The target is the BRCT domain of DNA ligase from Fusobacterium nucleatum subsp. nucleatum.

Target sequence: NVNPNFVGKNFLFTGTLKHFTREQIKEEIEKLGGKNLSSVSKNLDYLIVGEKAGSKLKKAQEIPTIKILTEEEFIELKDKFD

Starting nanobody, numbered sequentially along the chain: EVQLVESGGGLVQPGGSLRLSCAASGGTISRSFMGWFRQAPGKEREFVAAILVRLSITAYADSVKGRFTISADNSKNTAYLQMNSLKPEDTAVYYCAKRSLGDSTDWGQGTLVTVSS

The predicted pose of the binder on its target:
């Protein structure tokens, strides 16, 4: 049961995540039909932000097409408000 | 204190449409998830749709995809559920839900939707 807002979309995460290891969040993104990117660019659709996010967050804020989600917002959307 | 008031329920024939509204007070919806759940007699409450209001990112149960649309209007502090192509199995009490991250869910009192010929 895949959220269509995420299918075929490019993701990156930054900062310290509370609920996922780095490997776990990459796997979750792939399960949702998304792709993991390595850097911020205009091709990035979603940035998932944990604590103490740095330069990647600052760069993403300069690109208006990037949707910036907290880790918790991402979890709620993937789990369908459970 | 957050209060959610649903409206728009009623009796409709199969294939018909209804629009549910959920007016929120005591807190803004702009930074919240807003959602709709439903409960049919003898069944557990089930997820219908949700929206992360600030980014307009939506999620839907498979059973309603393509027929139902959730939306929000920040200026009216109100969430909506447009229900098209209604079927008898959509009959239920529909509940609005509001959740800010880290908080428990706020629930409305529910509005009855009956789909019957």
């Amino acid at each position: 049961n895949v959220n269509p807002n995420f299918v075929g979309k490019n993701f990156l995460f930054t900062g310290t995540l509370k609920h996922f290891t780095r490997e776990q969040i990459k796997e979750e993104i792939e399960k949702l039909g998304g792709k993991n990117l390595s850097s911020v660019s205009k091709n990035l659709d979603y940035l998932i932000v944990g604590e103490k996010a740095g330069s990647k967050l600052k760069k993403a804020q300069e690109i208006p097409t990037i949707k910036i989600l907290t880790e918790e917002e991402f979890i709620e959307l993937k789990d369908k408000f459970d | 204190e957050v209060q959610l008031v649903e409206s728009g329920g009623g009796l409709v024939q199969p294939g018909g449409s209804l629009r549910l509204s959920c007016a929120a007070s005591g807190g803004t919806i702009s930074r919240s998830f807003m959602g709709w759940f439903r409960q049919a007699p003898g069944k557990e409450r089930e997820f219908v749709a949700a929206i992360l209001v600030r980014l307009s990112i939506t999620a839907y149960a498979d059973s309603v995809k393509g027929r139902f649309t959730i939306s929000a209007d920040n200026s009216k502090n109100t969430a909506y559920l447009q229900m098209n192509s209604l079927k008898p199995e959509d009959t239920a009490v529909y509940y609005c839900a509001k959740r800010s991250l880290g908080d428990s869910t706020d629930w409305g009192q529910g509005t009855l939707v009956t789909v019957s010929s």

All structures and binding effects described here are computed, not measured in a laboratory.

## Design 1: I57P

What does proline do in place of the nanobody's Ile57, in CDR2? I57P ranks far worse than the starting design. Ile57 rests against the target's Asn5, Lys67 and Leu77, whereas the mutant cannot be placed reliably. Proline probably gives up that packing and constrains the loop backbone.

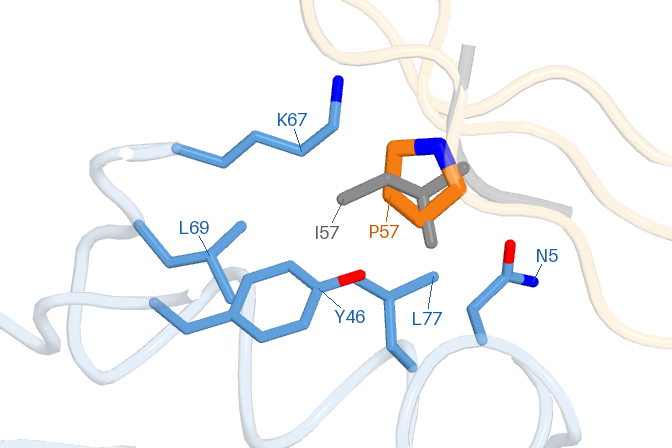
I57P near the target's Asn5, Lys67 and Leu77, with the old side chain gray, the new one orange and target residues blue. Dashes in these pictures mark polar contacts in a single prediction; only those that persist from model to model count as bonds in the text.

## Design 2: G35Q

How does glutamine fare at Gly35, in CDR1? The predicted effect of G35Q is strongly negative. Glycine only grazes the target's Phe81, and with glutamine no dependable binding arrangement emerges. Having no side chain here may be what leaves room for the target's ring.

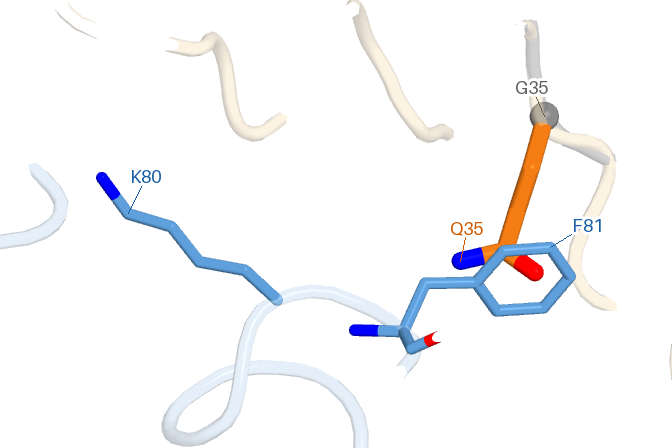
G35Q overlaid on the earlier pose, with the target's Lys80 and Phe81.

## Design 3: R54H

What happens when Arg54 in CDR2 becomes histidine? R54H comes out far behind in the prediction. Arginine hydrogen-bonds to the backbone of the target's Ile68 and forms a salt bridge with its Glu73. Histidine, shorter and mostly uncharged, is unlikely to do both, and the mutant's placement is uncertain.

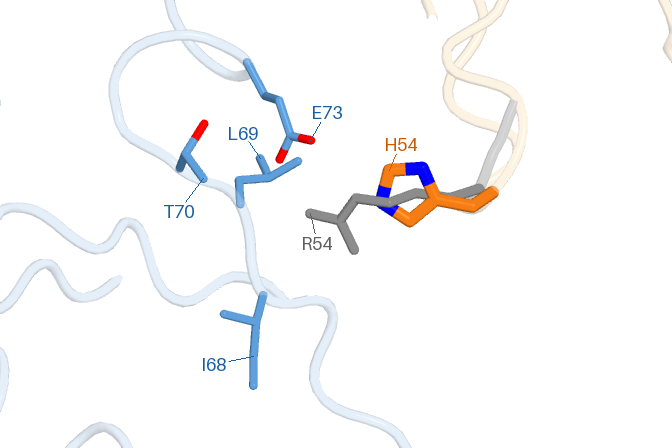
R54H overlaid on the earlier pose, with the target's Ile68 and Glu73.

## Design 4: L55F

And phenylalanine for Leu55, next along CDR2? With L55F the nanobody is much less likely to bind, by the model. Leu55 lies against Leu69 in a target strand, but the mutant finds no convincing position. Both side chains are hydrophobic, so the ring's size or shape is the likelier problem.

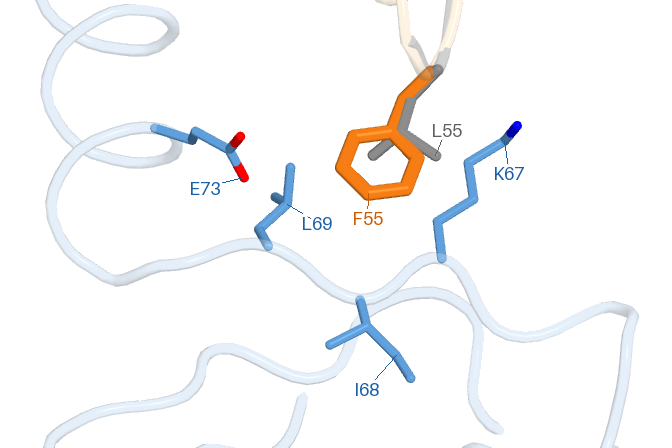
L55F overlaid on the earlier pose, with the target's Lys67, Ile68 and Leu69.

## Design 5: R54W

What does tryptophan do at position 54? R54W underperforms badly in silico. No trustworthy complex replaces the one in which Arg54 links the target's Ile68 and Glu73. Tryptophan can donate a hydrogen bond, but it is rigid and uncharged, which probably suits this acidic spot poorly.

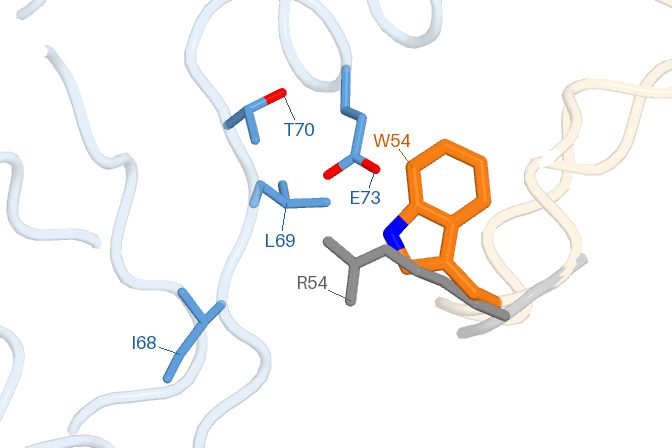
R54W overlaid on the earlier pose, with the target's Ile68, Thr70 and Glu73.

## Design 6: L101P

How does proline fare at Leu101, in CDR3? L101P ranks better than the start and becomes the working design. Proline touches the target's Glu72 and Glu73 just as leucine does, while the nanobody's Leu52 loses contact with the target's Leu77. These contacts do not explain the gain; proline may instead steady the loop.

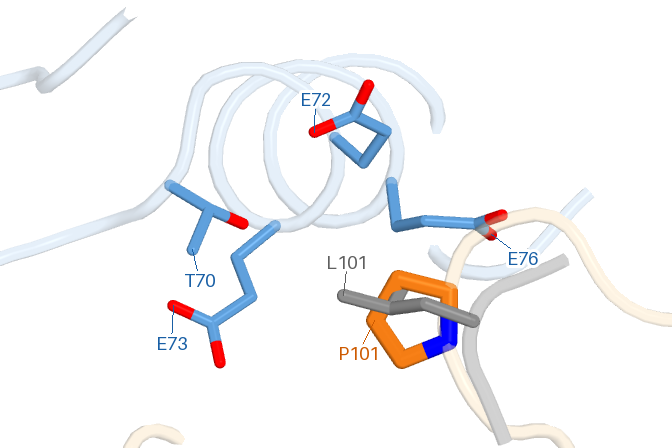
L101P with the target's Glu72, Glu73 and Glu76.

## Design 7: R54K

What if Arg54 becomes lysine? R54K ranks far worse than the working design, and its position on the target is unresolved. Lysine keeps the positive charge but lacks arginine's broad, flat group of hydrogen-bond donors. Taken with histidine and tryptophan, this suggests that bridging the target's Ile68 backbone and Glu73 takes arginine's geometry as well as its charge.

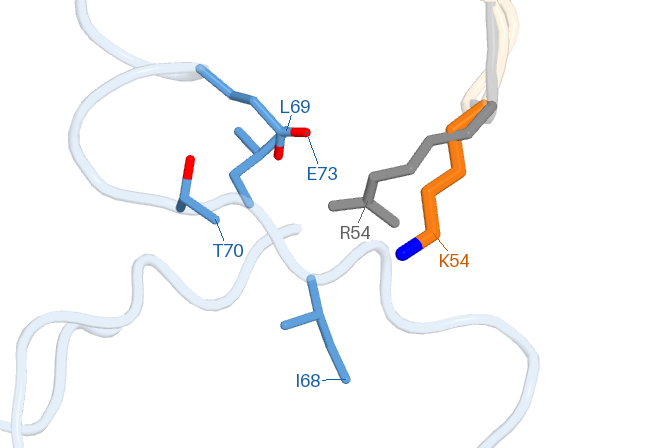
R54K overlaid on the earlier pose, with the target's Ile68 and Glu73.

## Design 8: F33W

What follows from changing Phe33, in CDR1, to tryptophan? F33W has a large negative predicted effect. Phe33 nestles among the target's helical Glu73, Glu76 and Leu77 and its loop residue Phe81. The mutant yields no reliable complex, perhaps because the double ring is too large for that space.

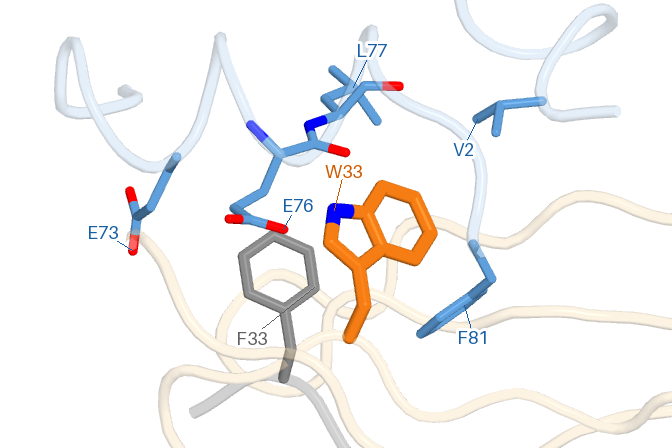
F33W with the target's Glu73, Glu76, Leu77 and Phe81.

## Design 9: T58I

How does isoleucine compare with Thr58, in CDR2? T58I comes out behind in the prediction. The hydrogen bond to the target's Asn5 survives, since it uses the nanobody's backbone, and the nanobody's Lys65 no longer sits near the like-charged target Lys80. Neither explains the decline, though a small polar side chain may simply suit the site better.

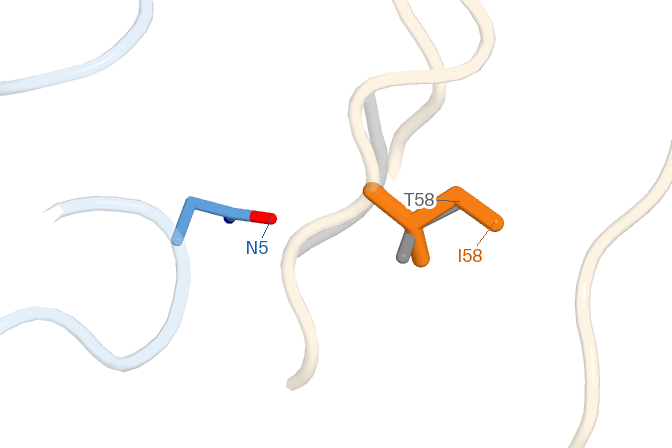
T58I with the target's Asn5.

## Design 10: R99P

What does proline do at Arg99, in CDR3? R99P makes the nanobody much less likely to bind, by the model. Arginine forms a salt bridge with the target's Glu76 and leans on its Phe81; proline merely brushes Glu76. The nanobody's Pro101 also leaves the target's Glu73. Its Leu52 and Ala59 gain contacts with the target's Leu77 and Phe81, respectively, but these apparently cannot replace what arginine provides.

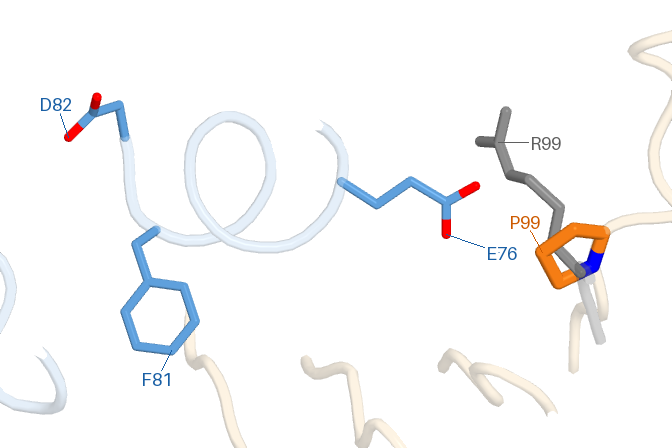
R99P with the target's Glu76, Phe81 and Asp82.

## Design 11: F33Y

And if Phe33 becomes tyrosine? F33Y falls far behind in the prediction. The ring's fit among the target's Glu73, Glu76, Leu77 and Phe81 gives way to an uncertain placement. Tyrosine adds only a hydroxyl, so, as with tryptophan, the site seems to have little room for extra bulk or polarity.

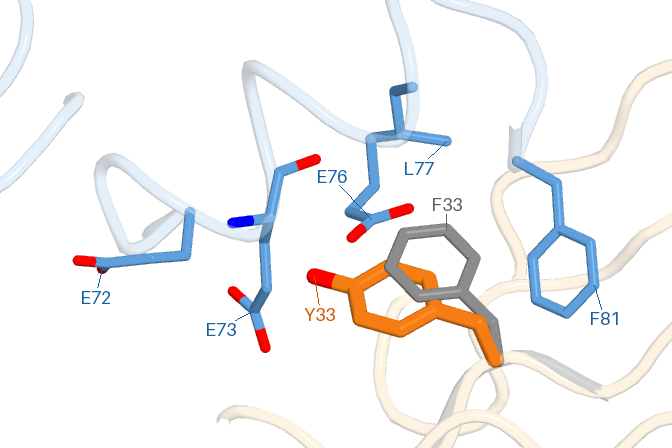
F33Y overlaid on the earlier pose, with the target's Glu73, Glu76, Leu77 and Phe81.

## Design 12: F33I

What about isoleucine at position 33? F33I underperforms the working design in silico. Isoleucine still meets the target's Glu76 and Phe81 but misses Glu73 and Leu77. Elsewhere, the nanobody's Leu52 reaches the target's Leu77, Ile57 reaches its Tyr46, and Thr58 adds a hydrogen bond to its Asn5. Even so, the smaller, branched side chain seems to fill the site less well.

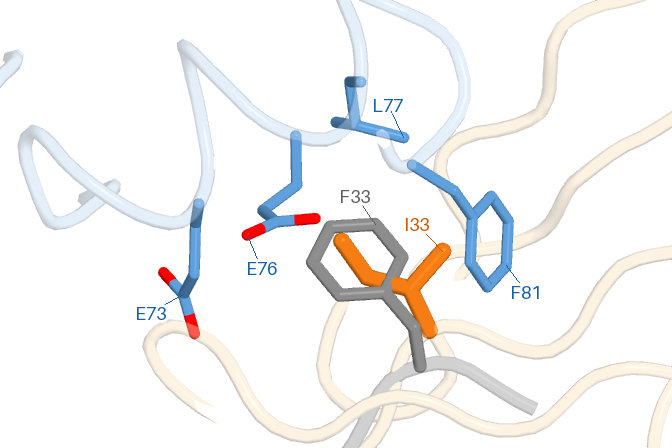
F33I with the target's Glu73, Glu76, Leu77 and Phe81.

## Design 13: T105D

What does aspartate do at Thr105, in CDR3? T105D outperforms the working design in silico and joins L101P in the new one. Neither threonine nor aspartate makes lasting contact with the target. The nanobody's Ala59 now touches the target's Lys80, while Pro101 leaves the target's Glu73. The benefit is presumably indirect, perhaps through the shape of CDR3, and the contacts do not settle it.

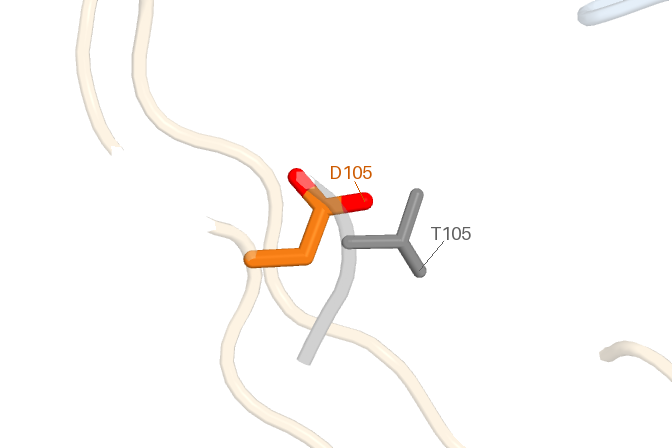
T105D, with no target residue near enough to be drawn.

## Design 14: L52R

How does arginine fare at Leu52, in CDR2? L52R ranks far worse. Leucine packs against the target's Glu73, and the mutant has no dependable position. Although a positive charge looks suited to glutamate, the nanobody's Arg54 already pairs with that residue, and a second long, charged side chain may crowd it.

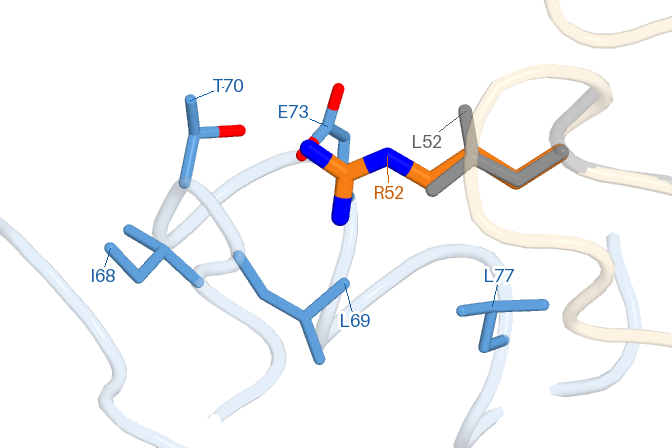
L52R overlaid on the earlier pose, with the target's Leu69, Glu73 and Leu77.

## Design 15: F33I with Asp105 present

What does F33I do in the working design that carries T105D? The predicted effect is strongly negative this time. Isoleucine touches the target's Glu76, Leu77 and Phe81 but not Glu73, and the nanobody shifts. Its framework Phe47 trades the target's Lys80 and Phe81 for Val2, and its Ala50 loses Phe81, while its Leu55 gains contacts with the target's Lys67 backbone and Leu69. Phenylalanine at 33 may therefore help hold the whole interface in register.

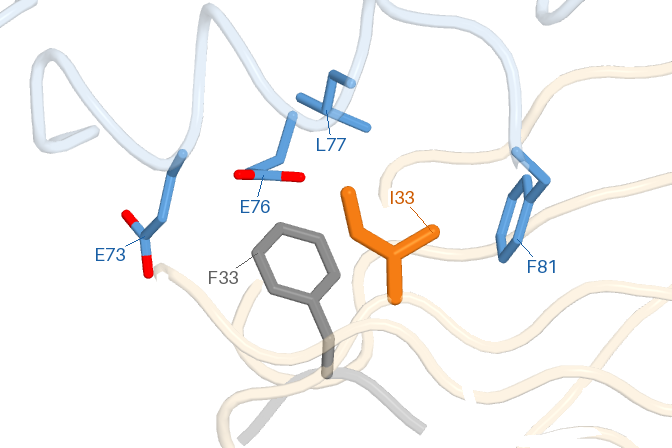
F33I with the target's Glu73, Glu76, Leu77 and Phe81.

## Design 16: L52I

What happens when Leu52 becomes isoleucine? With L52I, binding is far less likely, by the model. Leucine's contact with the target's Glu73 is replaced by no convincing arrangement at all. Isoleucine is equally large and hydrophobic but branches nearer the backbone, so this and L52R both suggest a need for leucine's particular shape.

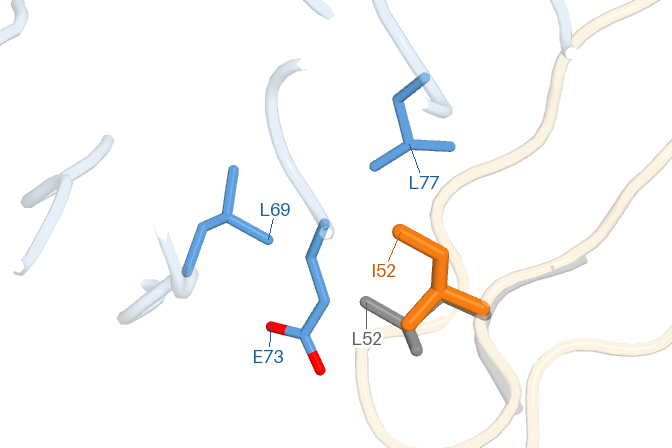
L52I overlaid on the earlier pose, with the target's Leu69, Glu73 and Leu77.

## What the target wants

The best design overall carries L101P and T105D. It ranks far better than the start, and its predicted interface is confident.

Final sequence: EVQLVESGGGLVQPGGSLRLSCAASGGTISRSFMGWFRQAPGKEREFVAAILVRLSITAYADSVKGRFTISADNSKNTAYLQMNSLKPEDTAVYYCAKRSPGDSDDWGQGTLVTVSS

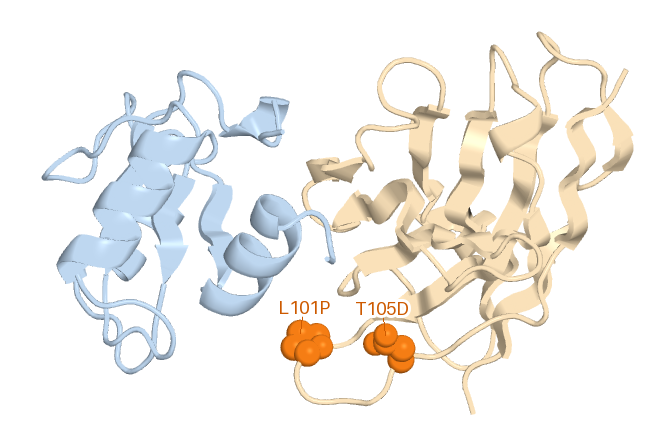
The final complex, with the target pale blue, the nanobody pale orange and the side chains that differ from the start as orange spheres.

The predictions favor phenylalanine at nanobody position 33, set among the target's Glu73, Glu76, Leu77 and Phe81. The nanobody's Phe47, Ala50 and Arg99 also gather around Phe81, and nearby position 35 does far better as glycine than as glutamine. Two nanobody arginines supply charge pairs: Arg54 with the target's Glu73, plus a hydrogen bond to the Ile68 backbone, and Arg99 with its Glu76.

In CDR2, the model prefers leucine at 52 and 55, isoleucine at 57, and threonine at 58, whose backbone bonds to the target's Asn3 and Asn5. The target's Lys80 meets the nanobody's Phe47 and Ala59 and forms a salt bridge with its Asp62.

The predictions argue against proline at 57 or 99, bulkier side chains at 33, 35 or 55, isoleucine at 33 or 58, and even close substitutions at 52 and 54. They favor preserving these contacts and adjusting the CDR3 positions that touch the target little or not at all, with proline at 101 and aspartate at 105.